An arginine on one helix of the target, a phage tail assembly protein from Paenibacillus, sits among the loops of an antibody Fv. Beside it lie hydrophobic residues and a loop bearing an asparagine and an aspartate.

Target sequence: MTEKKTTTPAEAENEGKHVLKFSKPFKFEDQEPITELVFDWDKVNGRKLIALSERLALNDMDSPIKAVNMKFQAAVCAEAAGVPFQLIEELPGGVFGRATAMAQSFLLGLE

Starting antibody: VH: QVQLLQSGAELVRPGASVTLSCKASGYTFTSYAMHWVKQTPVRGLDWIGAFYISKDEQASNQKVKGRAILTADKSSSTAYMELRSLTSEDSAVYYCTRPDFDAGLAVWGTGTTVTVSS VL: DVLMTQTPLSLPVSLGGQASISCRSSQSVADSSGTSYLEWYLQKPGQSPKLLIYKVSNRASGVPDRFSGSGSGTDFTLKISRVETEDLGVYYCFQSTRLPFTFGGGTKLEIK

Numbering runs sequentially along each chain, without an antibody numbering scheme. All structures and binding changes here come from computation, and none is measured in the lab.

That arginine, target Arg55, initially meets heavy-chain Phe101 and light-chain Tyr37 and Ser96. Heavy-chain CDR-H2 addresses target Leu58 and Asp60, while light-chain CDR-L1 meets target Arg47 and Lys48. Each variant is compared with the parent sequence, the best design up to that point.

## Variant 1

Heavy-chain Y52D and P99E with light-chain T35S give a large predicted decline from the parent sequence. In the parent, heavy-chain Tyr52 packs against target Leu58 and Asp60, heavy-chain Pro99 rests on target Asn59, and light-chain Thr35 hydrogen-bonds to target Lys48. The variant cannot be placed reliably, so its contacts are unknown. New carboxylates near target Asp60 may be repelled, but no mutation is isolated.

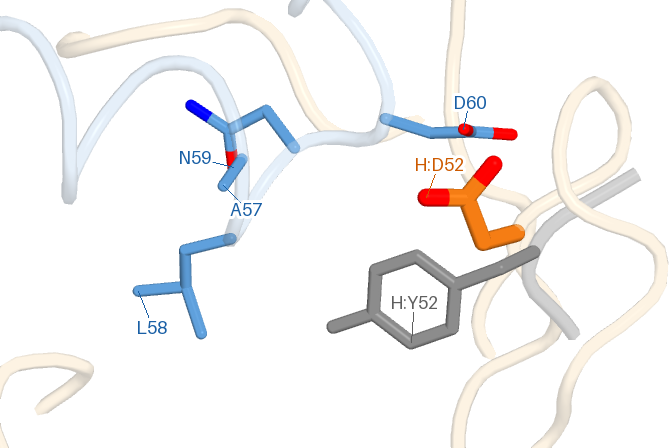
Heavy-chain Y52D, overlaid on the parent's pose near target Leu58 and Asp60, with the old side chain gray, the new one orange and target residues blue. Dashes in these pictures mark polar contacts in a single prediction; a bond that most other predictions lack is treated as absent in the text.

## Variant 2

The light-chain N58W change seems to help predicted binding. This CDR-L2 asparagine has no stable contact, whereas tryptophan reaches Val83 and Pro84 in a target loop. Its broad ring plausibly covers nonpolar surface that a short, polar side chain leaves exposed. Heavy-chain Phe101 also gains a backbone hydrogen bond to target Asn59. This variant becomes the parent sequence.

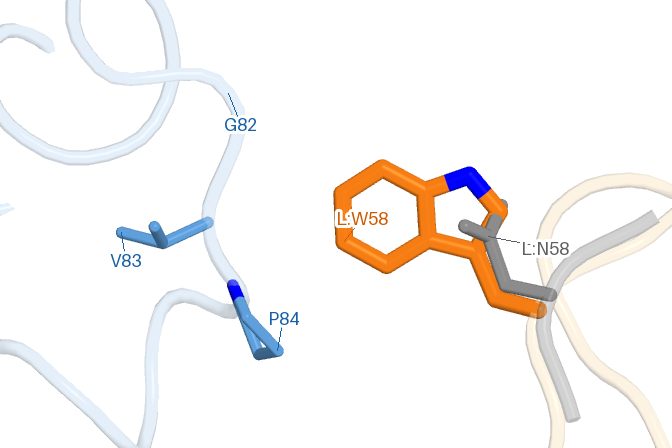
Light-chain N58W beside target Gly82, Val83 and Pro84.

## Variant 3

Light-chain D31P and L99M greatly weaken modelled binding. Proline loses the aspartate's marginal contact with target Ala51, and methionine only grazes target Leu58, against which the CDR-L3 leucine packs. Heavy-chain Lys55 also loses its salt bridges to target Asp60 and Asp62. Poorer packing or a distorted CDR-L1 could be responsible.

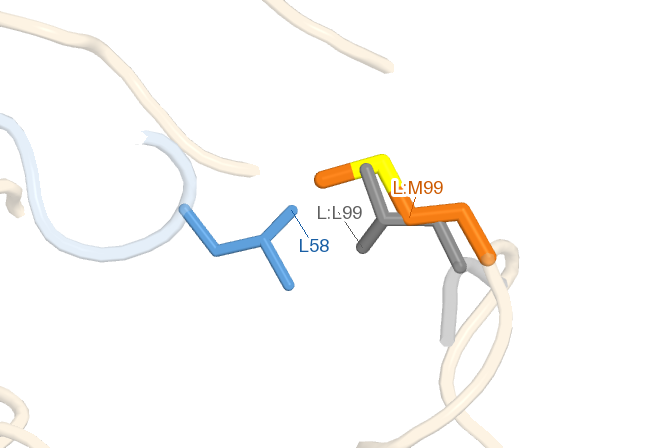
Light-chain L99M beside target Leu58.

## Variant 4

Heavy-chain K55R is evaluated next, and the computed call is neutral. The CDR-H2 lysine forms salt bridges with target Asp60 and Asp62, while arginine merely brushes target Ala57 and Asp60. Losing these bridges at no clear cost suggests that they contribute little. The parent keeps lysine.

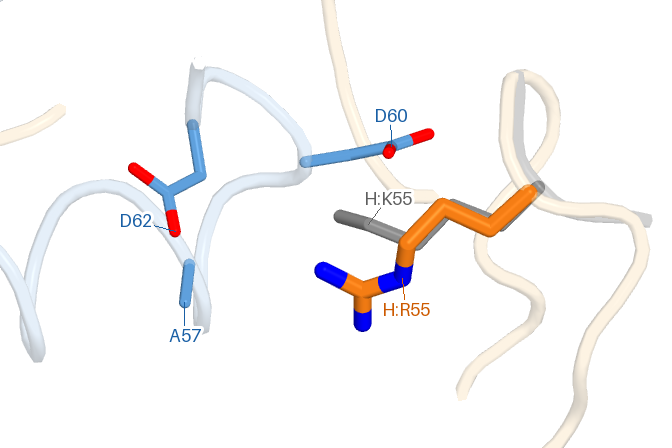
Heavy-chain K55R near target Ala57, Asp60 and Asp62.

## Variant 5

Heavy-chain F101L with light-chain Y37L brings a predicted decline. Phe101, in CDR-H3, nestles among target Leu52, Arg55, Leu56, Met61, Ala75 and Phe85. Leucine keeps much of this but no longer reaches Leu52 or Met61, and the backbone bond to target Asn59 disappears. Light-chain Leu37 still lies against target Arg55, as tyrosine does. An underfilled hydrophobic pocket is a reasonable explanation, though either ring may matter.

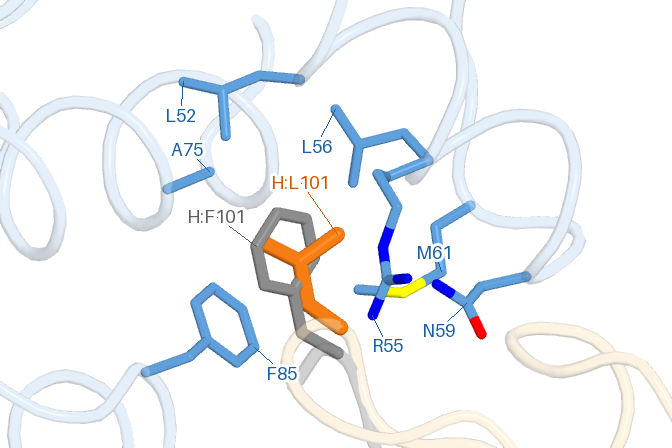
Heavy-chain F101L among target Leu52, Arg55, Leu56, Met61, Ala75 and Phe85.

## Variant 6

Heavy-chain Y52K and I53N with light-chain D31M seem to hurt predicted binding. Heavy-chain Lys52 hydrogen-bonds to the backbone of target Ala57 and still touches Asp60, but gives up tyrosine's packing and hydrogen bond at Leu58. Heavy-chain Asn53 retains the backbone bond to target Asp60, and light-chain Met31 only skims target Ala51 and Glu54. A flexible, charged side chain may be a poor substitute for a ring beside leucine.

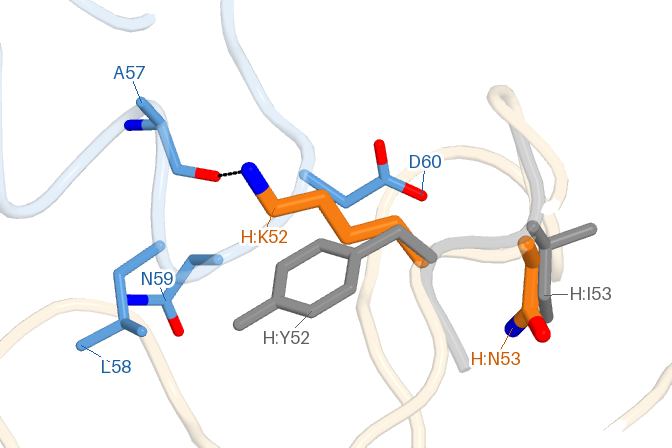
Heavy-chain Y52K and I53N along target Ala57, Leu58, Asn59 and Asp60.

## Variant 7

Heavy-chain P99S and light-chain E39Q strengthen modelled binding. Serine sits against target Asn59 as proline does, while glutamine drops the glutamate's faint contact with target Arg55. Heavy-chain Tyr32 gains a hydrogen bond to target Glu89, but other bonds to the target's Leu58–Asp60 stretch vanish. The contacts do not clearly explain the gain, although removing proline may let CDR-H3 relax. Both mutations are carried forward.

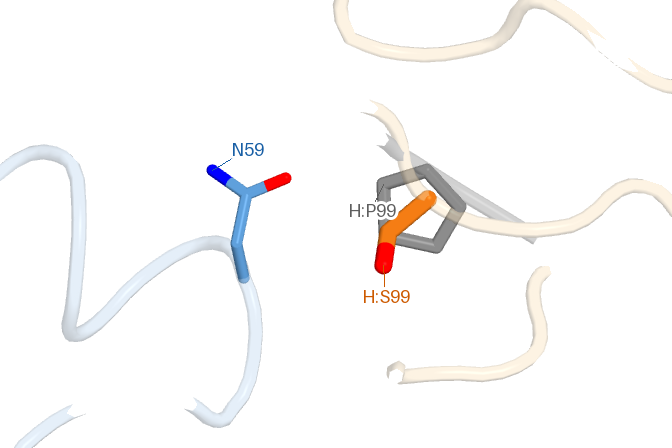
Heavy-chain P99S beside target Asn59.

## Variant 8

For heavy-chain Y52F and I53K with light-chain S33T, the computed call is favorable. Heavy-chain Phe52 preserves the packing on target Leu58 and Asp60, so the tyrosine hydroxyl appears dispensable. Heavy-chain Lys53 keeps the backbone bond to target Asp60 and brings positive charge near it. Light-chain Thr33, like serine, lies against target Arg47 and Lys48 and hydrogen-bonds to the latter.

The new contacts arise elsewhere: heavy-chain Ser31 hydrogen-bonds to target Lys71, and heavy-chain Ala33 and Ser99 to target Asn59. The gain may reflect better overall seating, and all three mutations join the parent sequence.

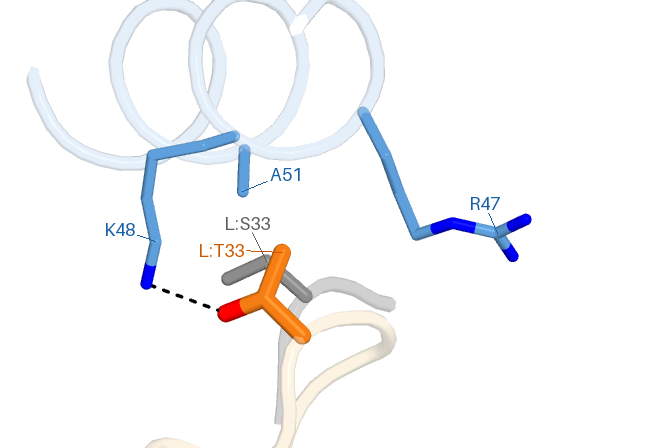
Light-chain S33T near target Arg47, Lys48 and Ala51.

## Variant 9

Heavy-chain D100S and A103P produce a steep predicted decline. Serine keeps the aspartate's backbone bond to target Asn59, while proline trades alanine's light touch on target Arg55 for one on Gln86. Heavy-chain Ala33 loses its backbone bond to Asn59, and heavy-chain Ser99 its packing there. Both mutations flank Phe101 in CDR-H3, so they may disturb that loop's shape.

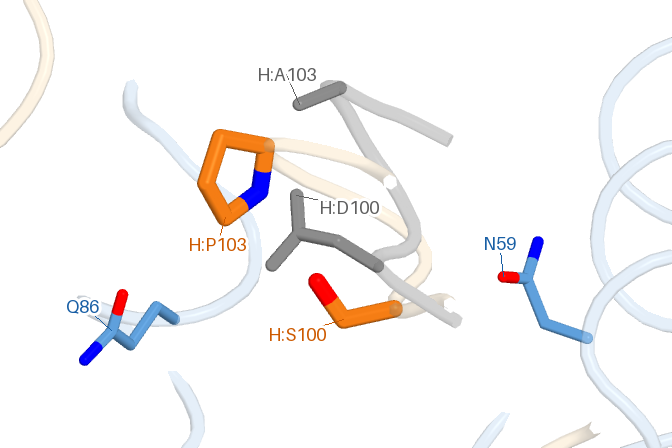
Heavy-chain D100S and A103P near target Asn59 and Gln86.

## Variant 10

The heavy-chain M34I and A103P pair seems to hurt predicted binding. Neither methionine nor isoleucine at this CDR-H1 position makes a steady target contact. Proline again grazes target Gln86 instead of Arg55, and the same contacts with target Asn59 are lost. That repetition casts suspicion on proline, which restricts backbone angles and cannot donate a backbone hydrogen bond.

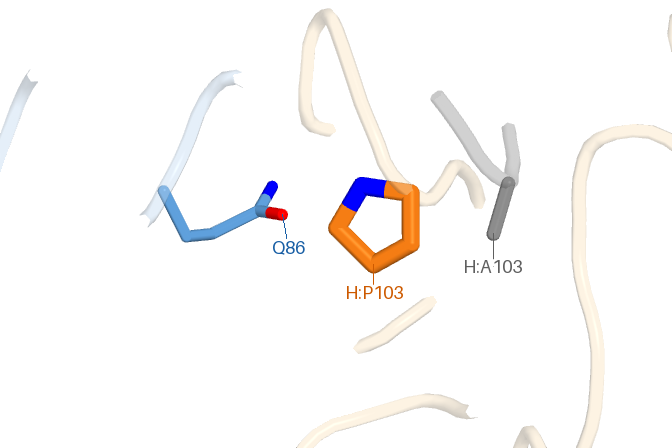
Heavy-chain A103P near target Gln86.

## Variant 11

Light-chain S96I weakens modelled binding. This CDR-L3 serine hydrogen-bonds to target Arg55 through both backbone and side chain, and isoleucine keeps only the backbone bond. Heavy-chain contacts around target Asn59 and Asp60 also shift. Since the mutation stands alone, it gives good grounds to infer that the arginine prefers a small polar partner here.

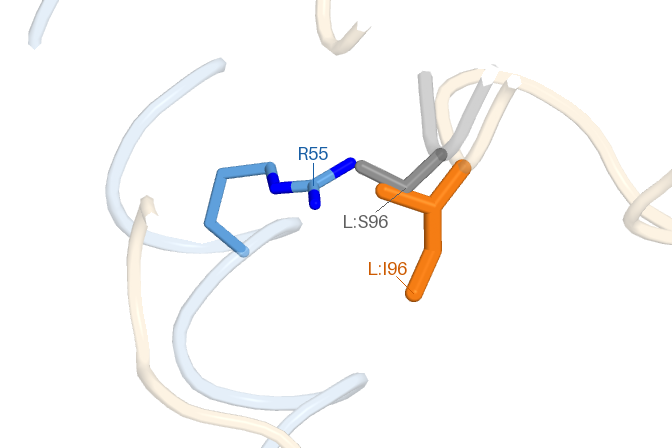
Light-chain S96I beside target Arg55.

## Variant 12

For heavy-chain Y32S with light-chain D31N and Y37E, the computed call is strongly unfavorable. In the parent, heavy-chain Tyr32 packs against target Met61 and hydrogen-bonds to Glu89, light-chain Tyr37 lies against target Arg55, and light-chain Asp31 grazes target Ala51. No dependable pose emerges for the variant. Removing both rings may cost more than a glutamate near arginine can repay.

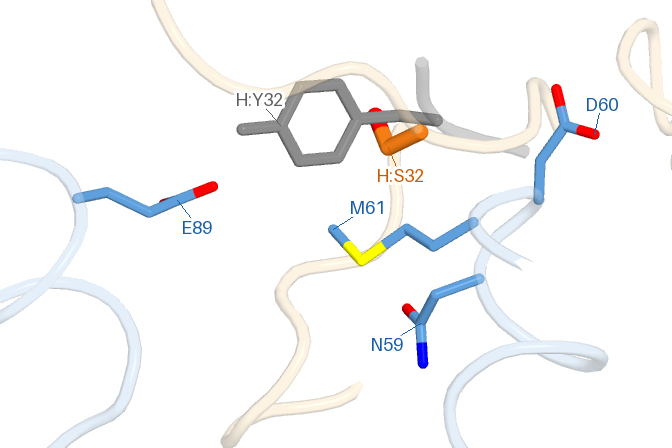
Heavy-chain Y32S near target Asn59, Asp60, Met61 and Glu89.

## Variant 13

Heavy-chain L105V and light-chain Q39E show no clear predicted departure from the parent sequence, which is retained. Neither leucine nor valine steadily contacts the target, and the restored glutamate just brushes target Arg55. Unless the mutations offset each other, this suggests that variant 7 owes more to heavy-chain P99S than to light-chain E39Q.

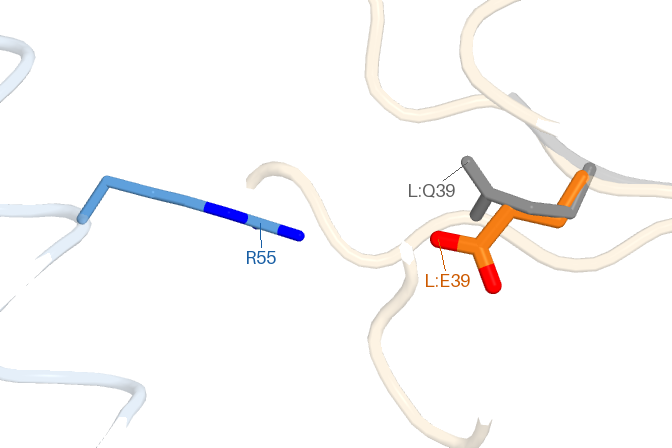
Light-chain Q39E near target Arg55.

## Variant 14

Heavy-chain A103P with light-chain Q39E seems to hurt predicted binding. Neither new residue holds a target contact, so alanine's touch on target Arg55 is gone. Heavy-chain Ser31 and Tyr32 lose their hydrogen bonds to target Lys71 and Glu89, respectively. Because Q39E appears tolerated in variant 13, proline is the likelier cause, though it is never tested alone.

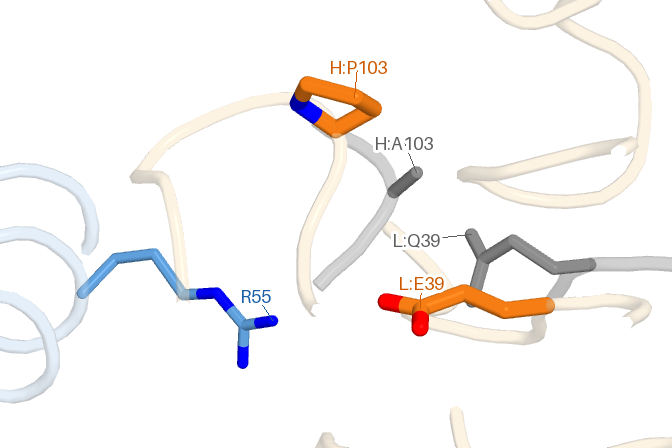
Heavy-chain A103P and light-chain Q39E near target Arg55.

## What this target wants

The best design is variant 8, carrying heavy-chain Y52F, I53K and P99S and light-chain S33T, E39Q and N58W. Its interface is modelled confidently, and its predicted binding is far better than that of the start.

Final antibody: VH: QVQLLQSGAELVRPGASVTLSCKASGYTFTSYAMHWVKQTPVRGLDWIGAFFKSKDEQASNQKVKGRAILTADKSSSTAYMELRSLTSEDSAVYYCTRSDFDAGLAVWGTGTTVTVSS VL: DVLMTQTPLSLPVSLGGQASISCRSSQSVADSTGTSYLQWYLQKPGQSPKLLIYKVSWRASGVPDRFSGSGSGTDFTLKISRVETEDLGVYYCFQSTRLPFTFGGGTKLEIK

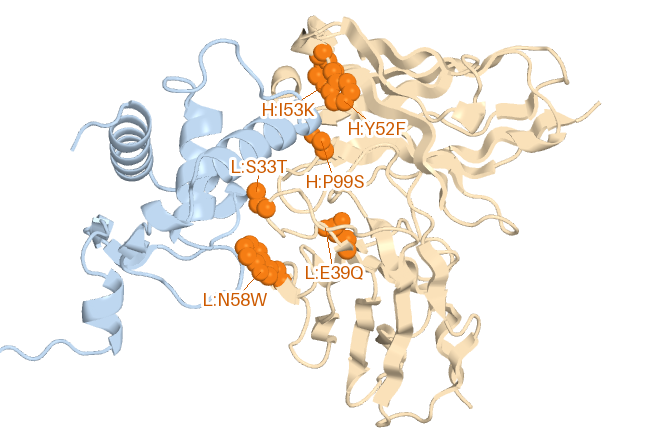
The final complex, with the target pale blue, the antibody pale orange and side chains that differ from the start as orange spheres.

The predictions favor rings against the target's nonpolar surfaces: heavy-chain Phe101 in the pocket beside Leu52, Leu56 and Phe85, heavy-chain Phe52 on Leu58, heavy-chain Tyr32 on Met61, and light-chain Trp58 on Val83 and Pro84. Only the tryptophan's benefit is isolated. Light-chain Tyr37 and Leu99 complete the packing on target Arg55 and Leu58.

They also favor small hydroxyl side chains at polar sites, most clearly light-chain Ser96 at target Arg55, along with heavy-chain Ser99 at target Asn59 and light-chain Thr33 and Thr35 at target Lys48. Backbone hydrogen bonds to target Asn59 and Asp60 persist in the best design, whereas the salt bridges from heavy-chain Lys55 appear expendable.

The modelled outcomes argue against a bulky hydrophobe at light-chain position 96. More tentatively, since these mutations come in combinations, they argue against shrinking the interface rings, placing a charge at heavy-chain position 52, or putting proline at heavy-chain position 103.